The binder covered a mostly helical surface of a bacterial ribosomal protein eL8/eL30/eS12/Gadd45 domain-containing protein. On that surface, hydrophobic side chains and small glycines lay alongside charged residues, most of them basic.

Target sequence: MSSEKNRRTANLLSICIKAGKTVRGFDSAVEAVRDGTACCVLTASDSSEKTVKEVGFYCGKFGIRHFRTELSKFDIGRLCGKETGVVAVTDKGFADGFERIISDGSQ

The starting binder was an antibody Fv: VH: QVQLVQSGAEVKKPGASVKVSCKASGYTFLSYVINWMRQAPGQGLEWMGWIYPEFNIKTYADKFQGRVTFTLDTSISTAYMELSRLRSDDTAVYYCAREALELGASYDYWGQGTLVTVSS VL: DVVMTQSPLSLPVTLGQPASISCRSSQSVVAANGEDELHWYLQKPGQSPQLLIYLASNRGSGVPDRFSGSGSGTDFTLKISRVEAEDVGVYYCMQGATTEDTFGQGTKLEIK

This is the structural model for those sequences.
Amino acid sequence: MSSEKNRRTANLLSICIKAGKTVRGFDSAVEAVRDGTACCVLTASDSSEKTVKEVGFYCGKFGIRHFRTELSKFDIGRLCGKETGVVAVTDKGFADGFERIISDGSQ
Amino acid sequence: QVQLVQSGAEVKKPGASVKVSCKASGYTFLSYVINWMRQAPGQGLEWMGWIYPEFNIKTYADKFQGRVTFTLDTSISTAYMELSRLRSDDTAVYYCAREALELGASYDYWGQGTLVTVSS
Amino acid sequence: DVVMTQSPLSLPVTLGQPASISCRSSQSVVAANGEDELHWYLQKPGQSPQLLIYLASNRGSGVPDRFSGSGSGTDFTLKISRVEAEDVGVYYCMQGATTEDTFGQGTKLEIK
Repeated sequence: MSSEKNRRTANLLSICIKAGKTVRGFDSAVEAVRDGTACCVLTASDSSEKTVKEVGFYCGKFGIRHFRTELSKFDIGRLCGKETGVVAVTDKGFADGFERIISDGSQ
Repeated sequence: QVQLVQSGAEVKKPGASVKVSCKASGYTFLSYVINWMRQAPGQGLEWMGWIYPEFNIKTYADKFQGRVTFTLDTSISTAYMELSRLRSDDTAVYYCAREALELGASYDYWGQGTLVTVSS
Repeated sequence: DVVMTQSPLSLPVTLGQPASISCRSSQSVVAANGEDELHWYLQKPGQSPQLLIYLASNRGSGVPDRFSGSGSGTDFTLKISRVEAEDVGVYYCMQGATTEDTFGQGTKLEIK
């Protein structure tokens, strides 16, 4: 994957965190999916297959978009101060932005 | 070279609206956040909010929520700030500034400023 | 909201002498990524502001090395080792750690 797509993802996530529109960690993200505050969920490139499958299950059940990013847990940790494999995004505008990044050049 | 060029000075009556433009050149317009500030005569700087052009995501300072609107024309690399229901204490120089994410949330280039005078 | 308090508000300085400006925040300005989101700007007479210092201690492009920033958390300082005539203007600190960016009141530096 291109380093430009990773830069755009990291930049948007950085601004999303500053805006207070993220919830980090598996348990908190699933809670946000269940209570309808999540607009999408991001998983790290090195999240376990179990984590990815479980996030995918909850997102599918509640109609929430799930994006598998190419950012590692380490990359996400530098942005939010704690390593995590799962981040829920609680704002539709930001969630649409992540979707746009992922769909660019994916054809 | 990076440049932000703003529209010219305006004189308005109370109750009117003003729309200030900020035309960017010398960089990839979509990739950088544009912040808006104002400075009343003899006073300090006051942040009004920002717009992220690539995604059209906006944040307004609480003080201006409901009166300020940020818009874009990406075909000409231009951001706009519109302030409505003007009052005499809205008299100020209005600035746009570019936020460079690698420098934190700092503003590395500023427009020249647009004086808006609201007189009764 | 985060309140940024500068001192002094007026700073008359003799040419060639050092100057120091304090900026204090009402809460920590350490962002989630661990950086001190504290920045300094200079507004020279009749001009728009220009970036001097970003992330507490890093000089902006083209900024002379007589300017230095220091501090962390809530307490920050801008120093000018030898004031020159071109340094006249109003200095602002700004925090970018929270959802609303906020400025200090400004410190007017004048040559006495």

Every effect on binding described here was computed from a structure prediction model's assessment of the interface, and neither structures nor outcomes were measured. Numbering is sequential along each chain rather than by an antibody scheme. Binder residues are marked VH or VL, and unmarked residues belong to the target.

At the start, CDR-H2 covered much of the hydrophobic surface. VH Trp50 lay against Ile15, VH Tyr52 against Leu12 and Ile15, VH Phe55 against Leu12, Gly97, Arg100 and Ile101, and VH Ile57 against Gly93 and Phe94. Salt bridges joined VH Glu54 to Arg8 and VL Asp101 to Lys18. Each design was made from, and compared with, the best one so far, called the baseline.

## Design 1: VH 52 and VL 97

Changing VH tyrosine 52 to leucine and VL alanine 97 to tryptophan ranked far worse. The leucine kept Ile15 but lost Leu12, while the tryptophan, at a position previously without steady contact, only grazed Lys18. Elsewhere, VH Glu99 gained a salt bridge to Lys18, but VH Leu101 left Ile15 and VL Gly96 lost its backbone hydrogen bond to Lys18. Neither change could be blamed alone.

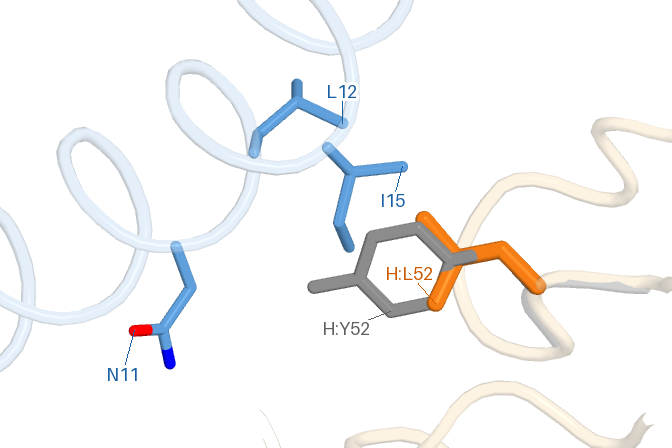
VH tyrosine 52 to leucine, with the old side chain gray, the new one orange, and target Asn11, Leu12 and Ile15 blue. Here and below, any dashes link polar atoms that lie close in one sampled model; the text follows the consensus of the predictions, so the two can differ.

## Design 2: VL 35

VL glutamate 35 to leucine was predicted to be tolerated, with no clear gain. Neither side chain at this CDR-L1 position made steady contact with the target, and the baseline stayed as it was.

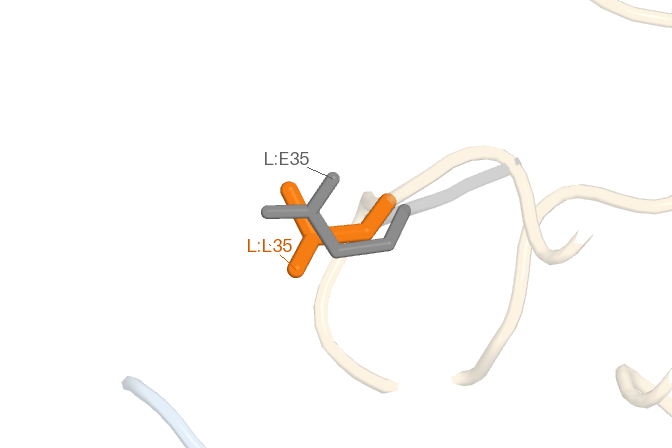
VL glutamate 35 to leucine, with no target residue close enough to draw.

## Design 3: VH 52 and VL 31

With VH tyrosine 52 changed to leucine and VL alanine 31 to leucine, the design was far less likely to bind, by the model. VH Leu52 again held Ile15 without Leu12. VL position 31 had no steady contact before or after, though nearby VL Asn33 lost Leu79. The change shared with design 1 cast suspicion on VH Leu52, but it was never tested alone.

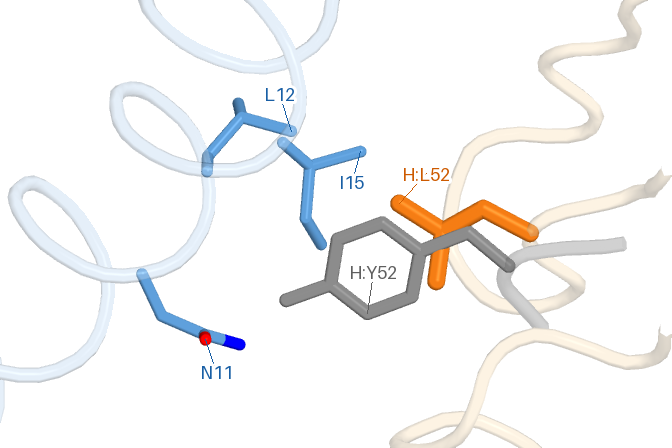
VH tyrosine 52 to leucine beside target Asn11, Leu12 and Ile15.

## Design 4: VH 52 and VH 57

VH tyrosine 52 to isoleucine, together with VH isoleucine 57 to leucine, ranked about level with the baseline and was not kept. VH Leu57 preserved the contacts with Gly93 and Phe94. VH Ile52 kept Ile15 and lost Leu12, as leucine had, but also reached Phe94, which may have compensated. An aromatic ring at VH 52 was therefore dispensable in this pairing.

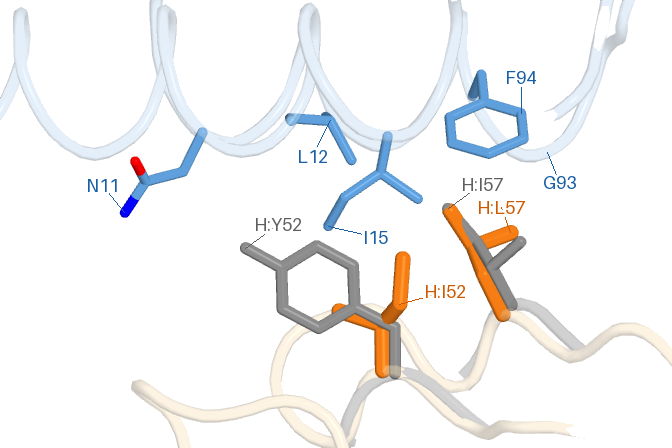
VH isoleucine 57 to leucine and VH tyrosine 52 to isoleucine, with target Asn11, Leu12, Ile15, Gly93 and Phe94.

## Design 5: VL 96

Changing VL glycine 96 to glutamate was about neutral by the score and was not carried forward. A salt bridge to Lys18 replaced this CDR-L3 residue's backbone hydrogen bond, while VL Asp101 lost its own bridge to that lysine. The new acid seemed simply to take over from the old one.

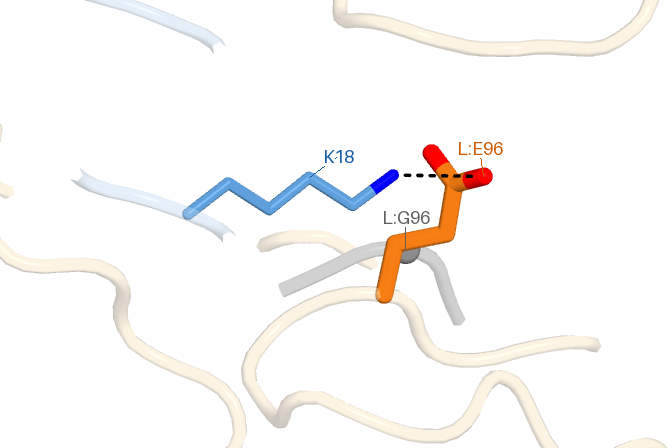
VL glycine 96 to glutamate beside target Lys18.

## Design 6: VH 57 and VL 33

VH isoleucine 57 to phenylalanine plus VL asparagine 33 to glutamate was predicted to be severely damaging. The isoleucine had rested on Gly93 and Phe94, and the asparagine on Leu79. The model could not place the new complex reliably, so crowding by the ring and an unfavorable charge beside Leu79 remained only possibilities.

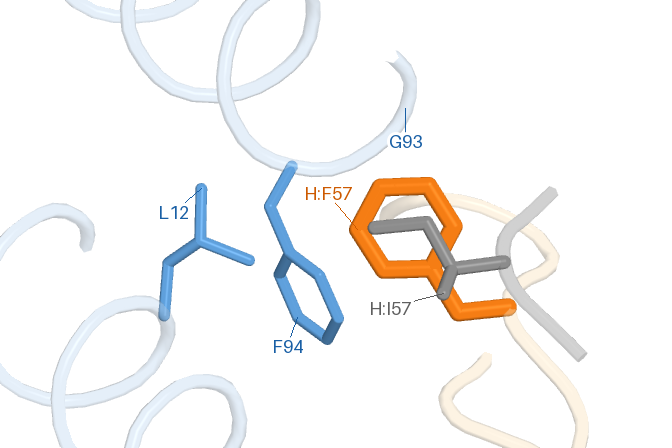
VH isoleucine 57 to phenylalanine, with target Leu12, Gly93 and Phe94.

## Design 7: VL 37

VL glutamate 37 to alanine ranked better and became the baseline. Neither residue had a steady target contact, and the backbone hydrogen bond from VL Gly96 to Lys18 was lost, so the contacts did not explain the gain.

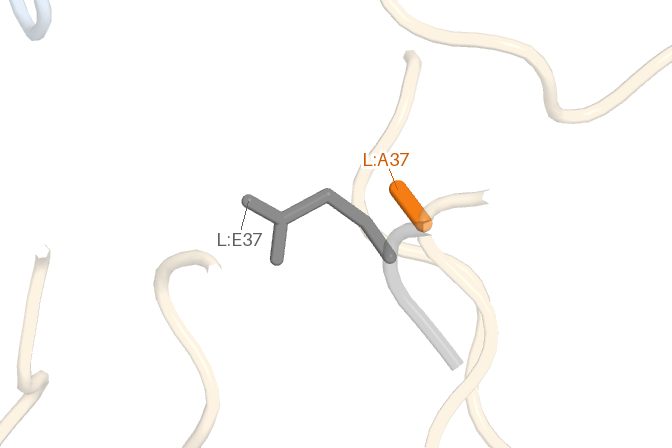
VL glutamate 37 to alanine, with no target residue near enough to show.

## Design 8: VH 50 and VH 55

Changing VH tryptophan 50 to phenylalanine and VH phenylalanine 55 to glycine gave a design far inferior by the score. VH Phe50 still met Ile15, but VH Gly55 traded packing against Leu12, Gly97 and Ile101 for a backbone hydrogen bond to Arg100. VH Glu54 lost its bond to Arg100, VH Ile57 left Gly93, and VH Leu101 left Ile15. New CDR-H1 contacts with Glu4 and Asn11 apparently could not offset the lost hydrophobic cover.

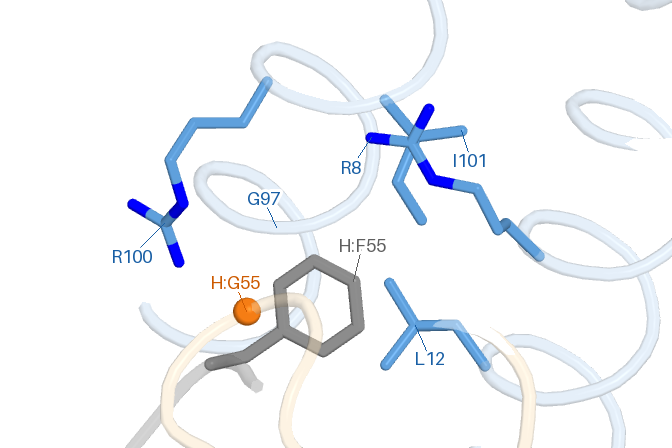
VH phenylalanine 55 to glycine, with target Arg8, Leu12, Gly97, Arg100 and Ile101.

## Design 9: VH 31

VH serine 31 to glutamate left the ranking essentially unchanged, and the baseline stood. The serine had only brushed Arg7. The glutamate formed a salt bridge with it but also came close to Glu4, so attraction and repulsion may have cancelled.

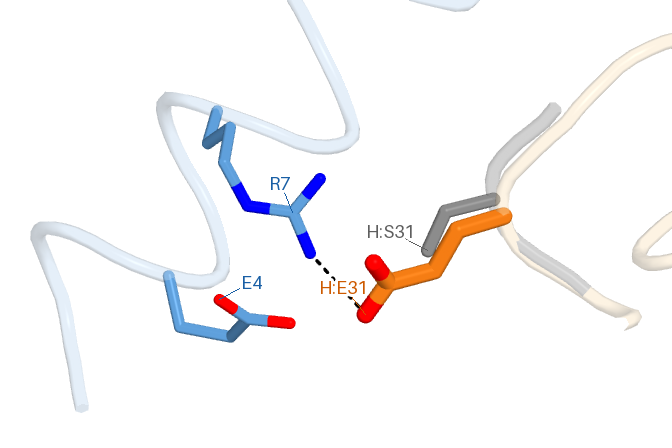
VH serine 31 to glutamate beside target Glu4 and Arg7.

## Design 10: VH 54 and VL 96

VH glutamate 54 to serine with VL glycine 96 to leucine made binding far less likely, by the model. The glutamate had made a salt bridge to Arg8 and a backbone hydrogen bond to Arg100, while the glycine lightly touched Lys18. No dependable arrangement was predicted afterwards. Serine cannot supply that charge pairing, but the added bulk in VL could also have mattered.

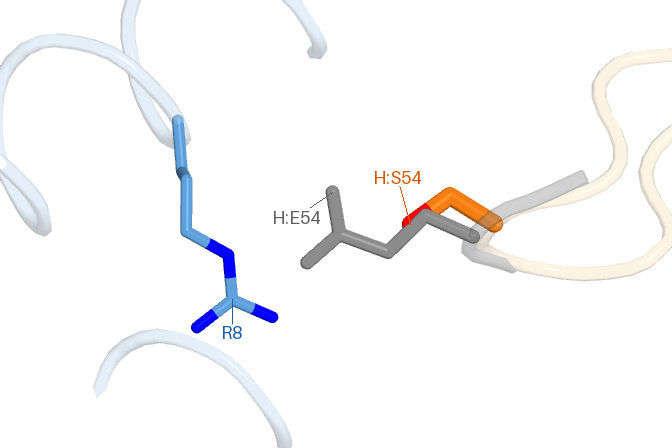
VH glutamate 54 to serine beside target Arg8.

## Design 11: VH 55 and VL 99

The pairing of VH phenylalanine 55 to isoleucine and VL threonine 99 to glutamate ranked far worse. The ring had covered Leu12, Gly97 and Ile101, and the threonine had lain against Ala19. The new binding geometry was too uncertain to read, and either the lost ring or a charge next to alanine might have been responsible.

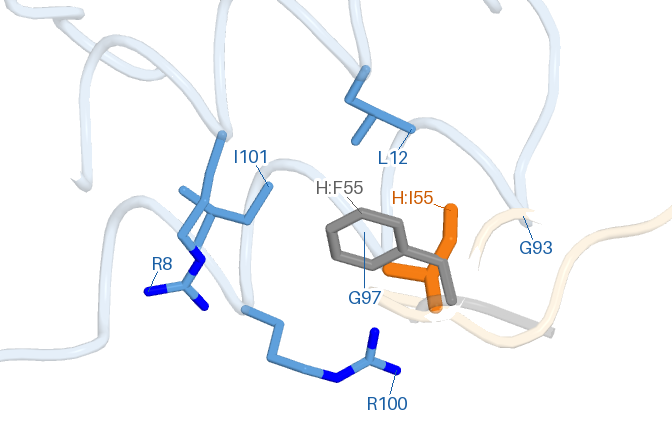
VH phenylalanine 55 to isoleucine, with target Arg8, Leu12, Gly93, Gly97, Arg100 and Ile101.

## Design 12: VH 54 and VL 96

Changing VH glutamate 54 to glycine and VL glycine 96 to alanine was predicted to be highly damaging. The model again failed to settle on a complex, even with a much smaller side chain at VL 96 than in design 10. That pointed toward removal of the acid facing Arg8, although both designs also replaced the VL glycine.

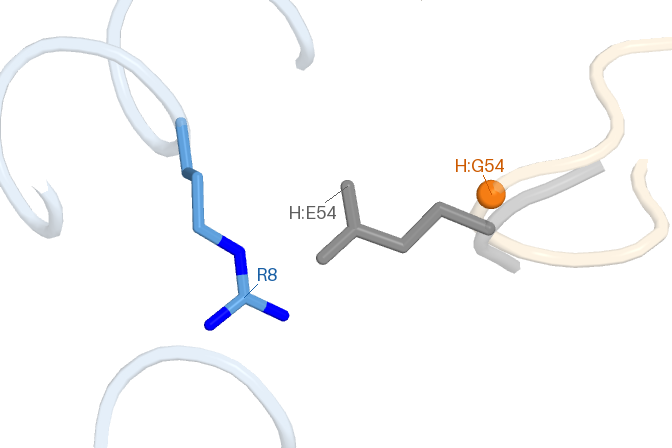
VH glutamate 54 to glycine beside target Arg8.

## Design 13: VL 35

VL glutamate 35 to leucine, now alongside VL Ala37, was superior by the score and joined the baseline. The position still made no steady target contact. Since the same change had been neutral in design 2, its value may have depended on the neighboring change, but the contacts offered no explanation.

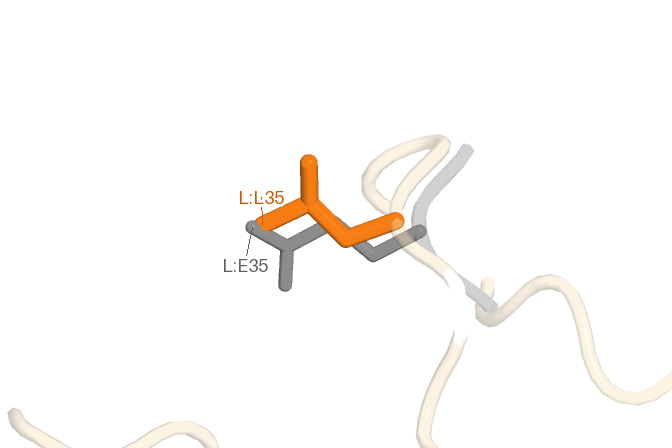
VL glutamate 35 to leucine, with no target residue within drawing range.

## Design 14: VH 55

VH phenylalanine 55 to leucine ranked far worse. The ring had contacted Leu12, Gly97, Arg100 and Ile101, whereas the leucine variant could not be positioned with confidence. This isolated change suggested that hydrophobicity alone was insufficient, perhaps because a flat ring suits the space over a helical glycine.

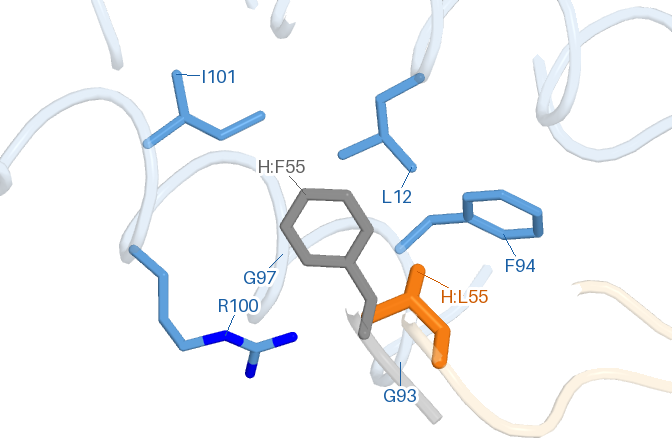
VH phenylalanine 55 to leucine, with target Leu12, Gly93, Phe94, Gly97, Arg100 and Ile101.

## Design 15: VL 96

After VL glycine 96 was changed to tyrosine, the design was far inferior by the score. The tyrosine lay against Lys18, which the glycine had only skimmed, so the contacts did not account for the drop. The loop may have accommodated a large ring poorly, although it had earlier accepted a flexible glutamate.

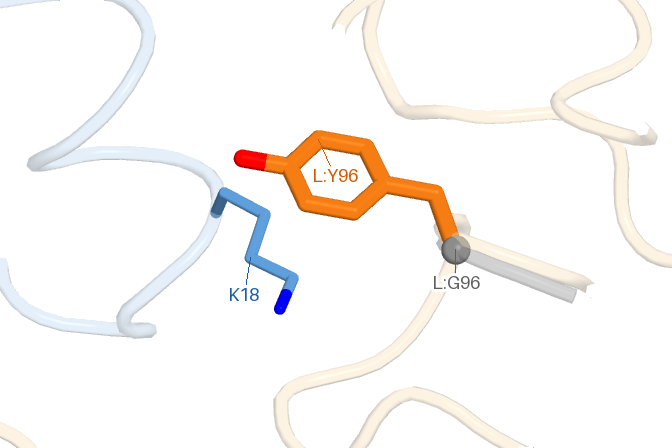
VL glycine 96 to tyrosine beside target Lys18.

## Design 16: VH 31 and VH 99

VH serine 31 to glutamate combined with VH glutamate 99 to methionine was more likely to bind, by the model, and both changes entered the baseline. VH Glu31 again turned a faint contact with Arg7 into a salt bridge, close to Glu4. In CDR-H3, VH Met99 reached Ile15, where the glutamate had made no steady contact, while elsewhere VH Phe55 lost Arg100. Methionine's hydrophobic contact was a plausible source of the gain, given the neutral design 9, but it was not tested alone and the baseline had since changed.

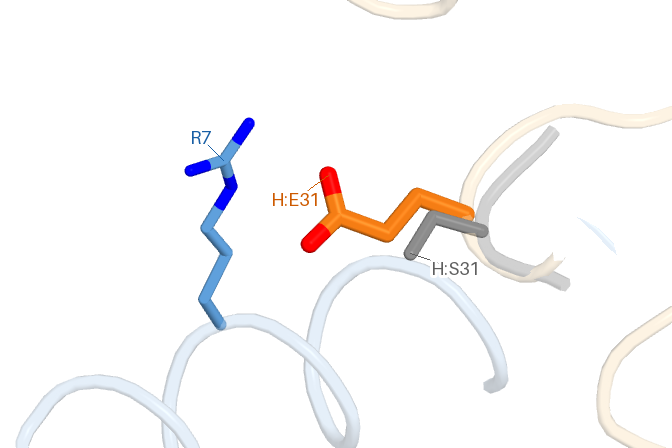
VH serine 31 to glutamate beside target Arg7.

## Design 17: VH 55

VH phenylalanine 55 to serine was predicted to be damaging and was not kept. Packing against Leu12, Gly97 and Ile101 dwindled to glancing contact with Leu12 and Arg100. The small polar side chain presumably could not fill the ring's place.

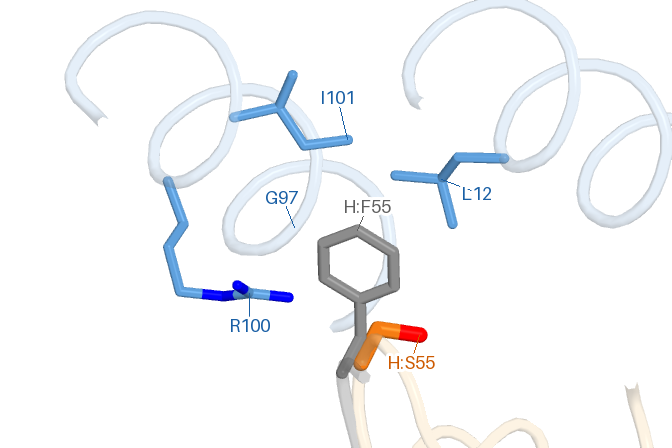
VH phenylalanine 55 to serine, with target Leu12, Gly97, Arg100 and Ile101.

## The final design and what the target favored

Design 16 was the best overall and ranked far better than the start. It carried VH serine 31 to glutamate, VH glutamate 99 to methionine, VL glutamate 35 to leucine and VL glutamate 37 to alanine.

Final sequence: VH: QVQLVQSGAEVKKPGASVKVSCKASGYTFLEYVINWMRQAPGQGLEWMGWIYPEFNIKTYADKFQGRVTFTLDTSISTAYMELSRLRSDDTAVYYCARMALELGASYDYWGQGTLVTVSS VL: DVVMTQSPLSLPVTLGQPASISCRSSQSVVAANGLDALHWYLQKPGQSPQLLIYLASNRGSGVPDRFSGSGSGTDFTLKISRVEAEDVGVYYCMQGATTEDTFGQGTKLEIK

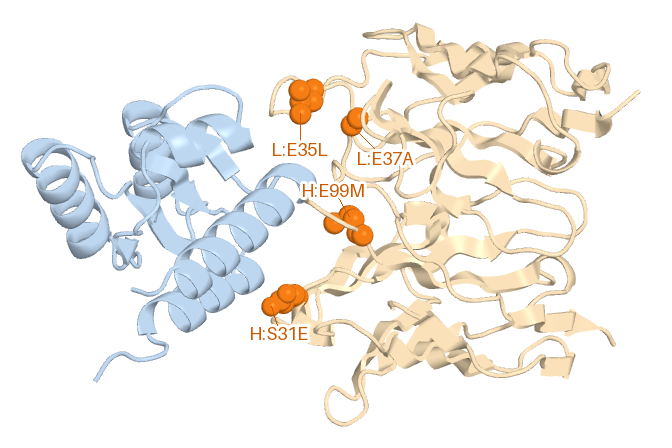
The final complex, with the target pale blue, the binder pale orange and the side chains that differ from the start as orange spheres.

The predictions favored hydrophobic cover over the target's helices. The clearest preference was for phenylalanine at VH 55, against Leu12, Gly97 and Ile101, since every design that replaced it ranked worse. VH Val33, Trp50, Tyr52, Met99 and Leu101 all gathered around target Ile15, while an aliphatic side chain at VH 57 suited Gly93 and Phe94.

Around that core, the predictions favored keeping acids opposite basic residues: VH Glu54 at Arg8 and, though it was never changed, VL Asp101 at Lys18. Introducing a salt bridge through VH 31 or VL 96 alone brought no gain, whereas every improvement replaced a glutamate lacking steady target contact with a nonpolar residue. The predictions argued against removing the ring at VH 55 or placing tyrosine at VL 96. Less certainly, because the changes came in pairs, they also disfavored leucine at VH 52, phenylalanine at VH 57, loss of the acid at VH 54, and new acids at VL 33 or VL 99.